The binder covered a largely helical surface of its target, a hemerythrin HHE cation binding domain-containing protein from Brachymonas denitrificans. Nonpolar and charged side chains mingled there, beside a loop bearing a tyrosine and a tryptophan. All structures and outcomes here were computed, with each mutation's effect inferred from a predicted complex rather than measured.

Target sequence: MSAASDSNAPFATPSLPHAGLLETHHALRTMLERLNQLAADIADTGLTPQVRKEAGALHAWFAQAPAQHHADEEAHVFSRLLACGDAEQIHLAKRLTADHGWLDVNWKQIAPSLLAARDNYQWFQPAELIAAVRLFTRMHEEHMELEETQAFPAAFAPPTAPEQ

Starting minibinder, 82 residues: MSELKKKIIMALLLMNALYKEKMIYYDKKRDKLLKKLEDDDDDEELEEELEEFEEEFEEFKKEYKEFKKKMRELLERLEESD

Here is the predicted structure of the unmutated complex.
């Protein structure tokens, strides 16, 4: 796992292996589990000090890390798919790029509620937050599954057995 | 689903997000006014400002409630149509 400061620009190591992107997906799955638990905790206990602290931490992470990861994918994975001349890989890259837009819009449905919870305001309905977080999780999981099973193998597999 | 439907859904969701962000703005503004009043509790100008704020905030909440109702109705119609 690379240091966070080294990943602010397009991959600090241009040959960053497939494993690094999968590690980020593992982190995303972990943080999505925490986000789902937070929504349930808000409904169960309200805005305790522990809930408020978690809301702030999750807001801070989701406000930056997924967008940075998606930019890296677009710059270094999807760019290879778009350049290959294969219509199916080009369509896959375009579909996955569009998914990033939908993930961002769905994050925007959640983010204000996390800021409100952090700051001890509950103008939002807990049931609505639970539903929004559940949809957001499913969208991320479906998106990552498509990347892991199709985009990453296509972008990182050697096209002709010889390595480069 | 048509590209037009996708754009309409995206626009509605972005508008909803803006309403939610404005809820945060109003919450923070109320806290600031209440803090000022705590420091100077017989300030008539500040009390009038708080009353005007509460009216503005109530009108905004009513507007957001109507937007959510219309958004839900439109989303349902889009799901029923081709």

The binder's first helix ran from target Trp102, past Val105, Gln109 and Pro112, to the loop residues Tyr121 and Trp123. Its second helix contributed a salt bridge from Arg72 to target Glu128.

## Mutant 1: D31V

Binder Asp31, in the first helix, lay against target Tyr121 and hydrogen-bonded to it. The predicted verdict on D31V was a greatly impaired binder. No reliable binding position emerged. Valine's side chain cannot hydrogen-bond, which probably mattered.

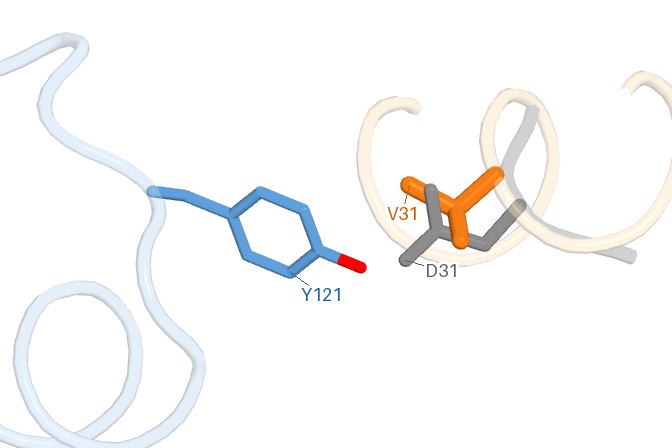
D31V, overlaid on the parent's pose beside target Tyr121, with the old side chain gray, the new one orange and the target blue. Throughout, dashed lines are the polar contacts of just the one model drawn; only those that persist from model to model count as bonds in the text.

## Mutant 2: A17L

Binder Ala17 rested against target Lys108, midway along the interface. Taken on its own, A17L appeared to strongly disfavor binding in the prediction. The complex became uncertain, perhaps because leucine needed more room than the facing helices allowed.

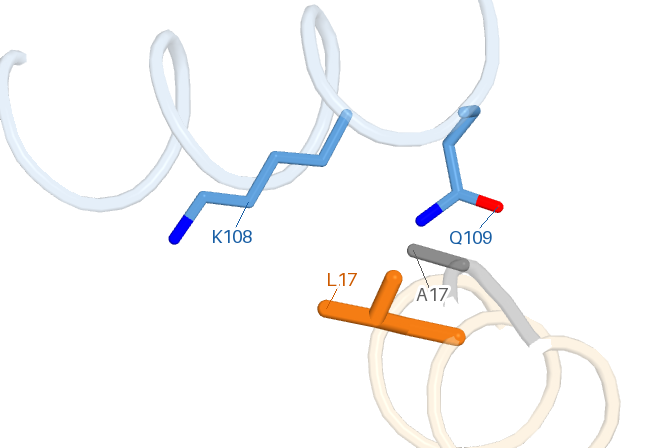
A17L with target Lys108 and Gln109.

## Mutant 3: D31L

D31L put leucine in place of binder Asp31, the hydrogen-bonding partner of target Tyr121. Computed binding was much weaker, with no dependable placement. Leucine suits helices better than valine, so their shared failure suggested that the missing polar group was the problem.

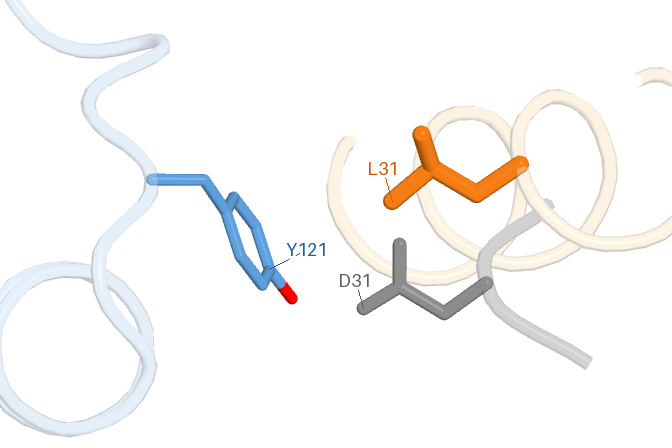
D31L with target Tyr121.

## Mutant 4: K20M

Binder Lys20 hydrogen-bonded to the backbone of target Gln109 and touched Pro112 and Trp123. The bottom line on K20M was improved predicted binding, and this mutant became the parent sequence.

Methionine gave up the hydrogen bond but nestled against all three residues. Its flexible, uncharged chain probably suited the proline and indole rings, without the cost of shielding a charge from water. Binder Lys68 also gained a salt bridge to target Glu128.

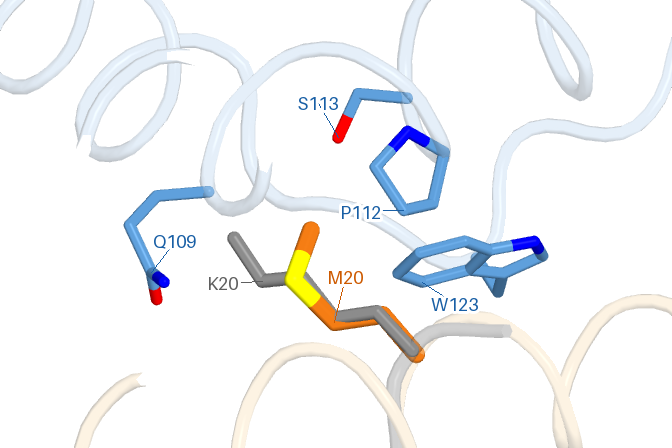
K20M with target Gln109, Pro112, Ser113 and Trp123.

## Mutant 5: M23A

Binder Met23 leaned on target Trp123. The M23A mutant was predicted to bind far more weakly than the parent sequence and could not be placed reliably. Alanine's lone methyl group presumably fell short of the ring.

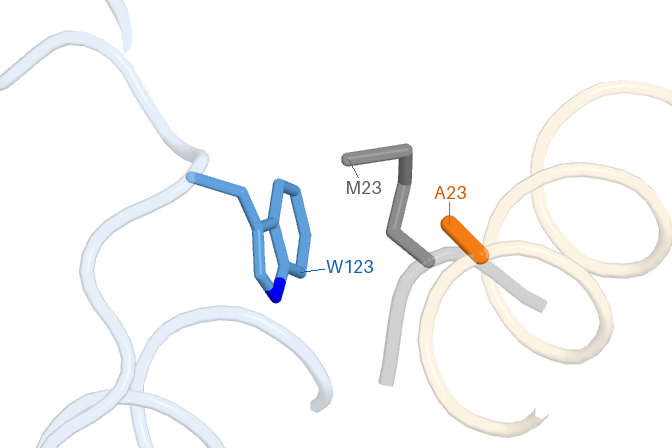
M23A, overlaid on the parent's pose, with target Trp123.

## Mutant 6: K68N

Binder Lys68, in the second helix, formed the newly acquired salt bridge with target Glu128. For K68N, the computed verdict was a severely impaired binder. Its position was unresolved, but shorter, neutral asparagine could not supply the charge pairing, a plausible cause.

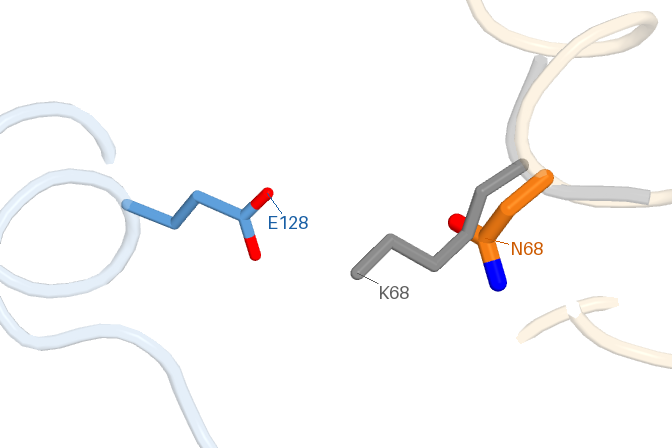
K68N, overlaid on the parent's pose, with target Glu128.

## Mutant 7: K6W

Binder Lys6 lay against target Trp102 at one end of the interface. By itself, K6W appeared highly unfavorable to modelled binding. No trustworthy complex resulted. A rigid indole may not have fitted where lysine's slender chain could bend along the target's ring.

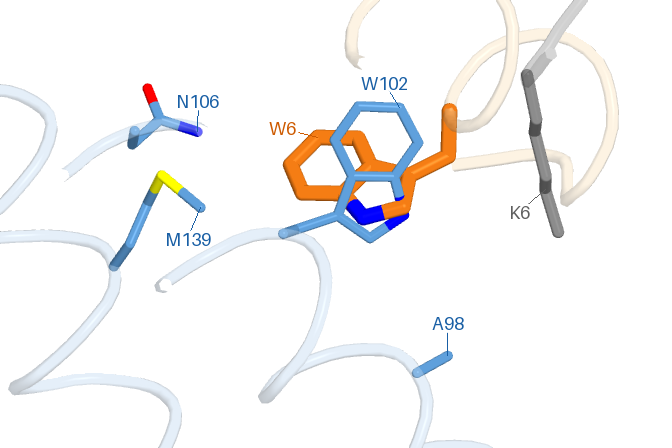
K6W, overlaid on the parent's pose, with target Ala98, Trp102, Asn106 and Met139.

## Mutant 8: M20Q

Binder Met20 contacted target Gln109, Pro112 and Trp123. The computation for M20Q gave much weaker binding and no clear arrangement. Glutamine is close to methionine in size but ends in a polar amide. It probably offered neither methionine's nonpolar surface nor the long hydrocarbon stem and reach of the original lysine.

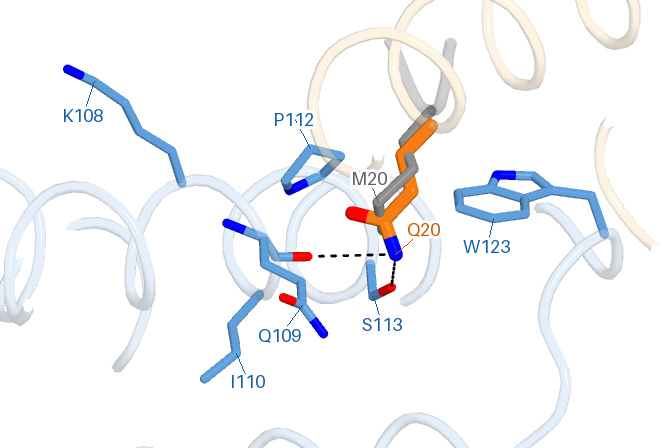
M20Q with target Lys108, Gln109, Ile110, Pro112, Ser113 and Trp123.

## Mutant 9: M23Y

M23Y introduced an aromatic ring where binder Met23 met target Trp123. The upshot was far poorer predicted binding.

Tyrosine still touched Trp123, and binder Asp27 gained a hydrogen bond to target Tyr121. However, binder Asp31 lost its own bond to that tyrosine, while binder Met10 and Ile24 lost contact with target Trp102 and Pro112, respectively. The bulkier side chain may have shifted the whole helix.

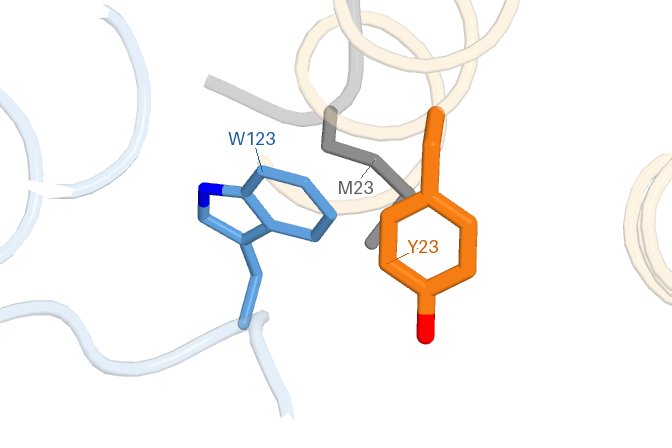
M23Y with target Trp123.

## Mutant 10: N16L

Binder Asn16 hydrogen-bonded to target Gln109 near the center of the site. With N16L, the binder was expected to hold much more weakly than the parent sequence, and its placement was doubtful. Leucine roughly preserves asparagine's shape, so the lost amide was the likely cause.

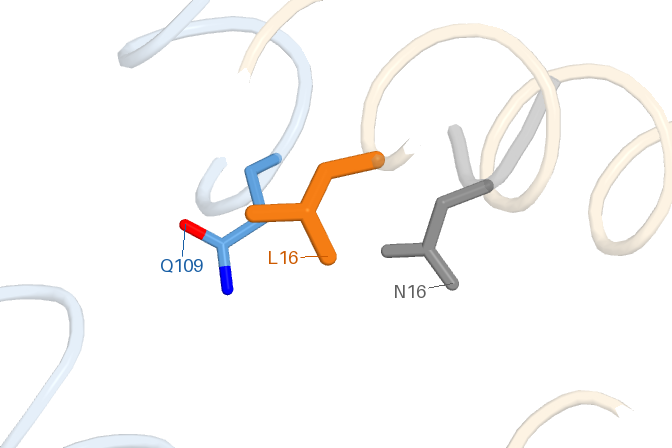
N16L with target Gln109.

## Mutant 11: I9N

Binder Ile9 sat against target Trp102. The prediction judged I9N a badly impaired binder and yielded no convincing complex. A small polar amide was probably a poor substitute for hydrocarbon against the indole.

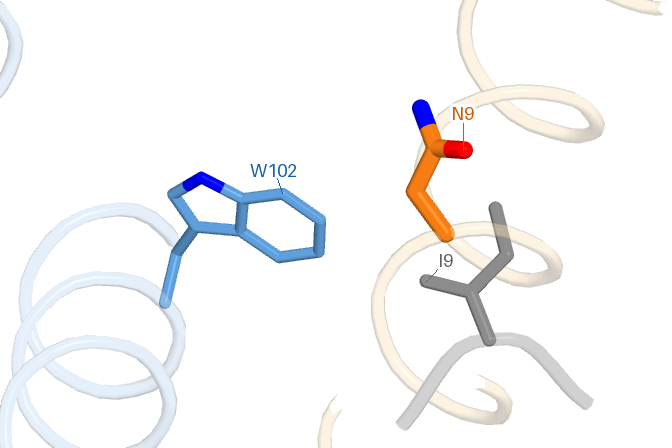
I9N with target Trp102.

## Mutant 12: M23S

M23S shortened binder Met23, the neighbor of target Trp123, to serine. On its own, the mutation appeared to weigh heavily against predicted binding, leaving the docking uncertain. With alanine, serine and tyrosine all faring poorly, this position seemed to need nonpolar reach combined with flexibility.

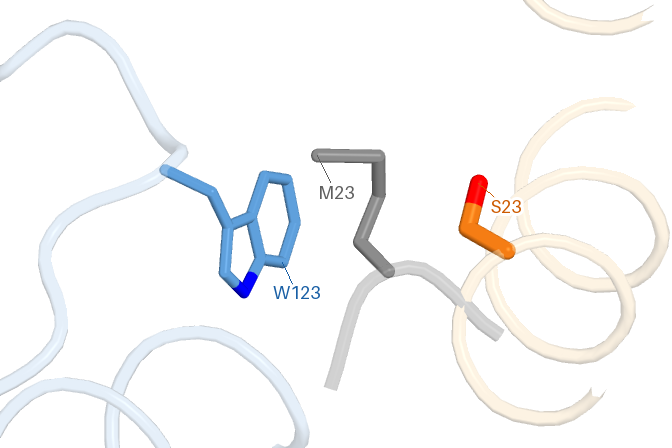
M23S with target Trp123.

## Mutant 13: K28Q

Binder Lys28 had been near the like charge of target Arg118 in the starting design. In the current parent, it formed a salt bridge with target Asp119 and touched Tyr121. Computed binding for K28Q was tighter, and the mutation joined K20M in the parent sequence.

Glutamine made no persistent target contact, but binder Ile24 gained contact with target Ala116, and binder Asp27 gained a backbone hydrogen bond with target Tyr121. Removing a positive charge near Arg118 may have let this stretch settle better, outweighing the lost salt bridge.

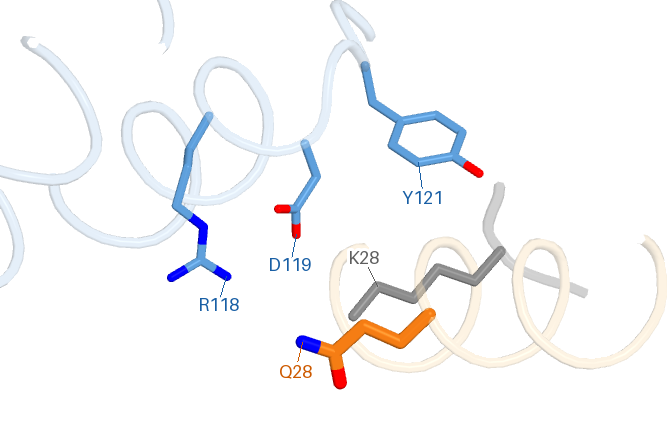
K28Q with target Arg118, Asp119 and Tyr121.

## Mutant 14: L13I

Binder Leu13 pressed against target Val105 and Gln109, with a backbone hydrogen bond to the latter. The bottom line on L13I was much poorer modelled binding.

Isoleucine kept that bond and the Val105 contact, but traded its packing against Gln109 for target Trp102. Binder Lys6, Met10 and Ile24 lost contact with target Trp102, Val105 and Trp123, respectively. Branching closer to the backbone apparently disturbed the fit along the helix.

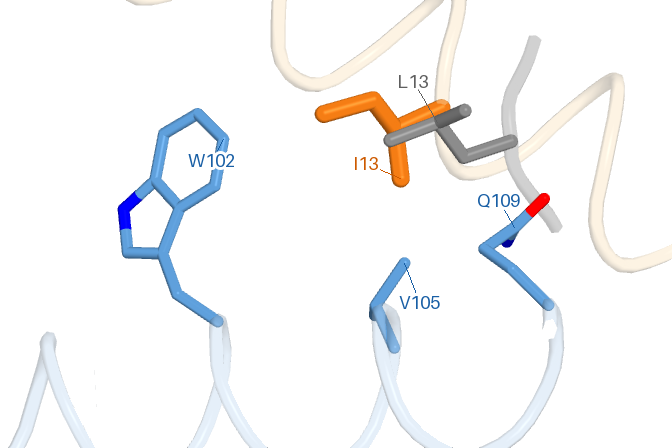
L13I with target Trp102, Val105 and Gln109.

## Mutant 15: K35D

Binder Lys35, late in the first helix, had no lasting contact with the target. The K35D mutant was predicted to bind about as strongly as the parent sequence, which was retained. Aspartate also stayed clear of the target, probably explaining why the charge reversal mattered little.

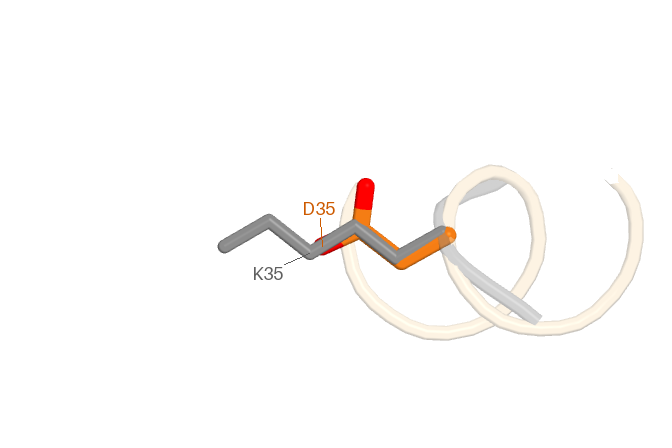
K35D, with no target residue close enough to draw.

## Mutant 16: I9F

I9F replaced binder Ile9, beside target Trp102, with phenylalanine. The predicted verdict was a roughly equivalent binder, and the mutation was not carried forward. Phenylalanine preserved the Trp102 contact. Considered alongside I9N, this suggested that nonpolar character mattered more here than exact shape.

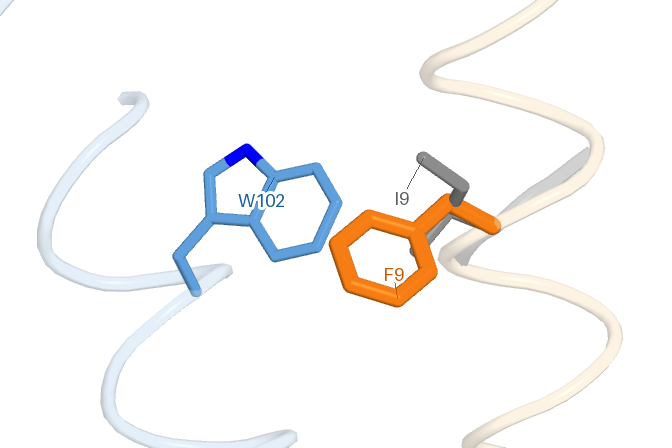
I9F with target Trp102.

## Mutant 17: I24V

Binder Ile24 touched target Pro112, Leu115, Ala116 and Trp123. Taken alone, I24V appeared to favor binding in the prediction, and it was kept.

Valine, one carbon smaller, retained only the Pro112 and Leu115 contacts. The contacts alone did not explain the gain, though the trim may have relieved crowding.

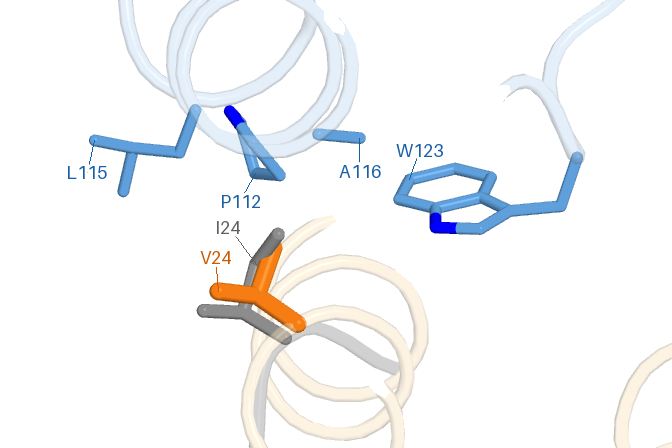
I24V with target Pro112, Leu115, Ala116 and Trp123.

## What the target wanted

The best design combined K20M, K28Q and I24V. It was predicted to bind far better than the start, with a confidently modelled interface.

Final sequence: MSELKKKIIMALLLMNALYMEKMVYYDQKRDKLLKKLEDDDDDEELEEELEEFEEEFEEFKKEYKEFKKKMRELLERLEESD

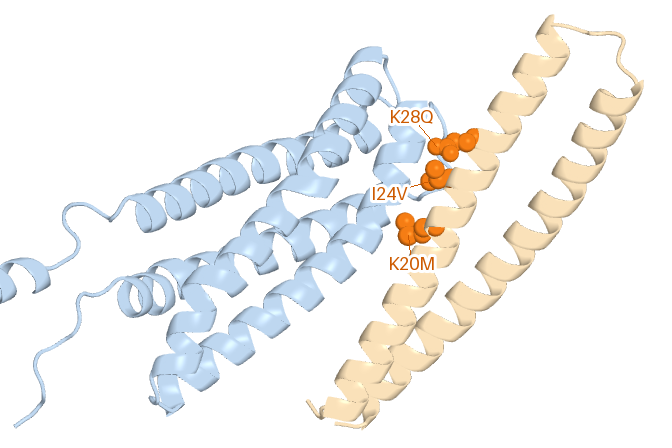
The final complex, with the target pale blue, the binder pale orange and the K20M, K28Q and I24V side chains as orange spheres.

The predictions favored a closely fitted, mostly nonpolar face on the binder's first helix. That meant isoleucine or phenylalanine at position 9 against target Trp102, leucine at 13 against Val105, a small alanine at 17 against Lys108, flexible methionines at 20 and 23 around Trp123, and compact valine at 24 against Pro112 and Leu115. Binder Met10 and Leu14 also belonged to this face but were never varied.

Among the binder's polar residues, the predictions favored keeping Asn16, Asp31 and Lys68 paired with target Gln109, Tyr121 and Glu128, respectively, and preferred neutral glutamine to lysine at 28. They argued against replacing those hydrogen-bonding groups with hydrocarbon, adding bulk at binder positions 6, 17 or 23, branching near the backbone at 13, shortening 23, or placing an amide at 9 or 20.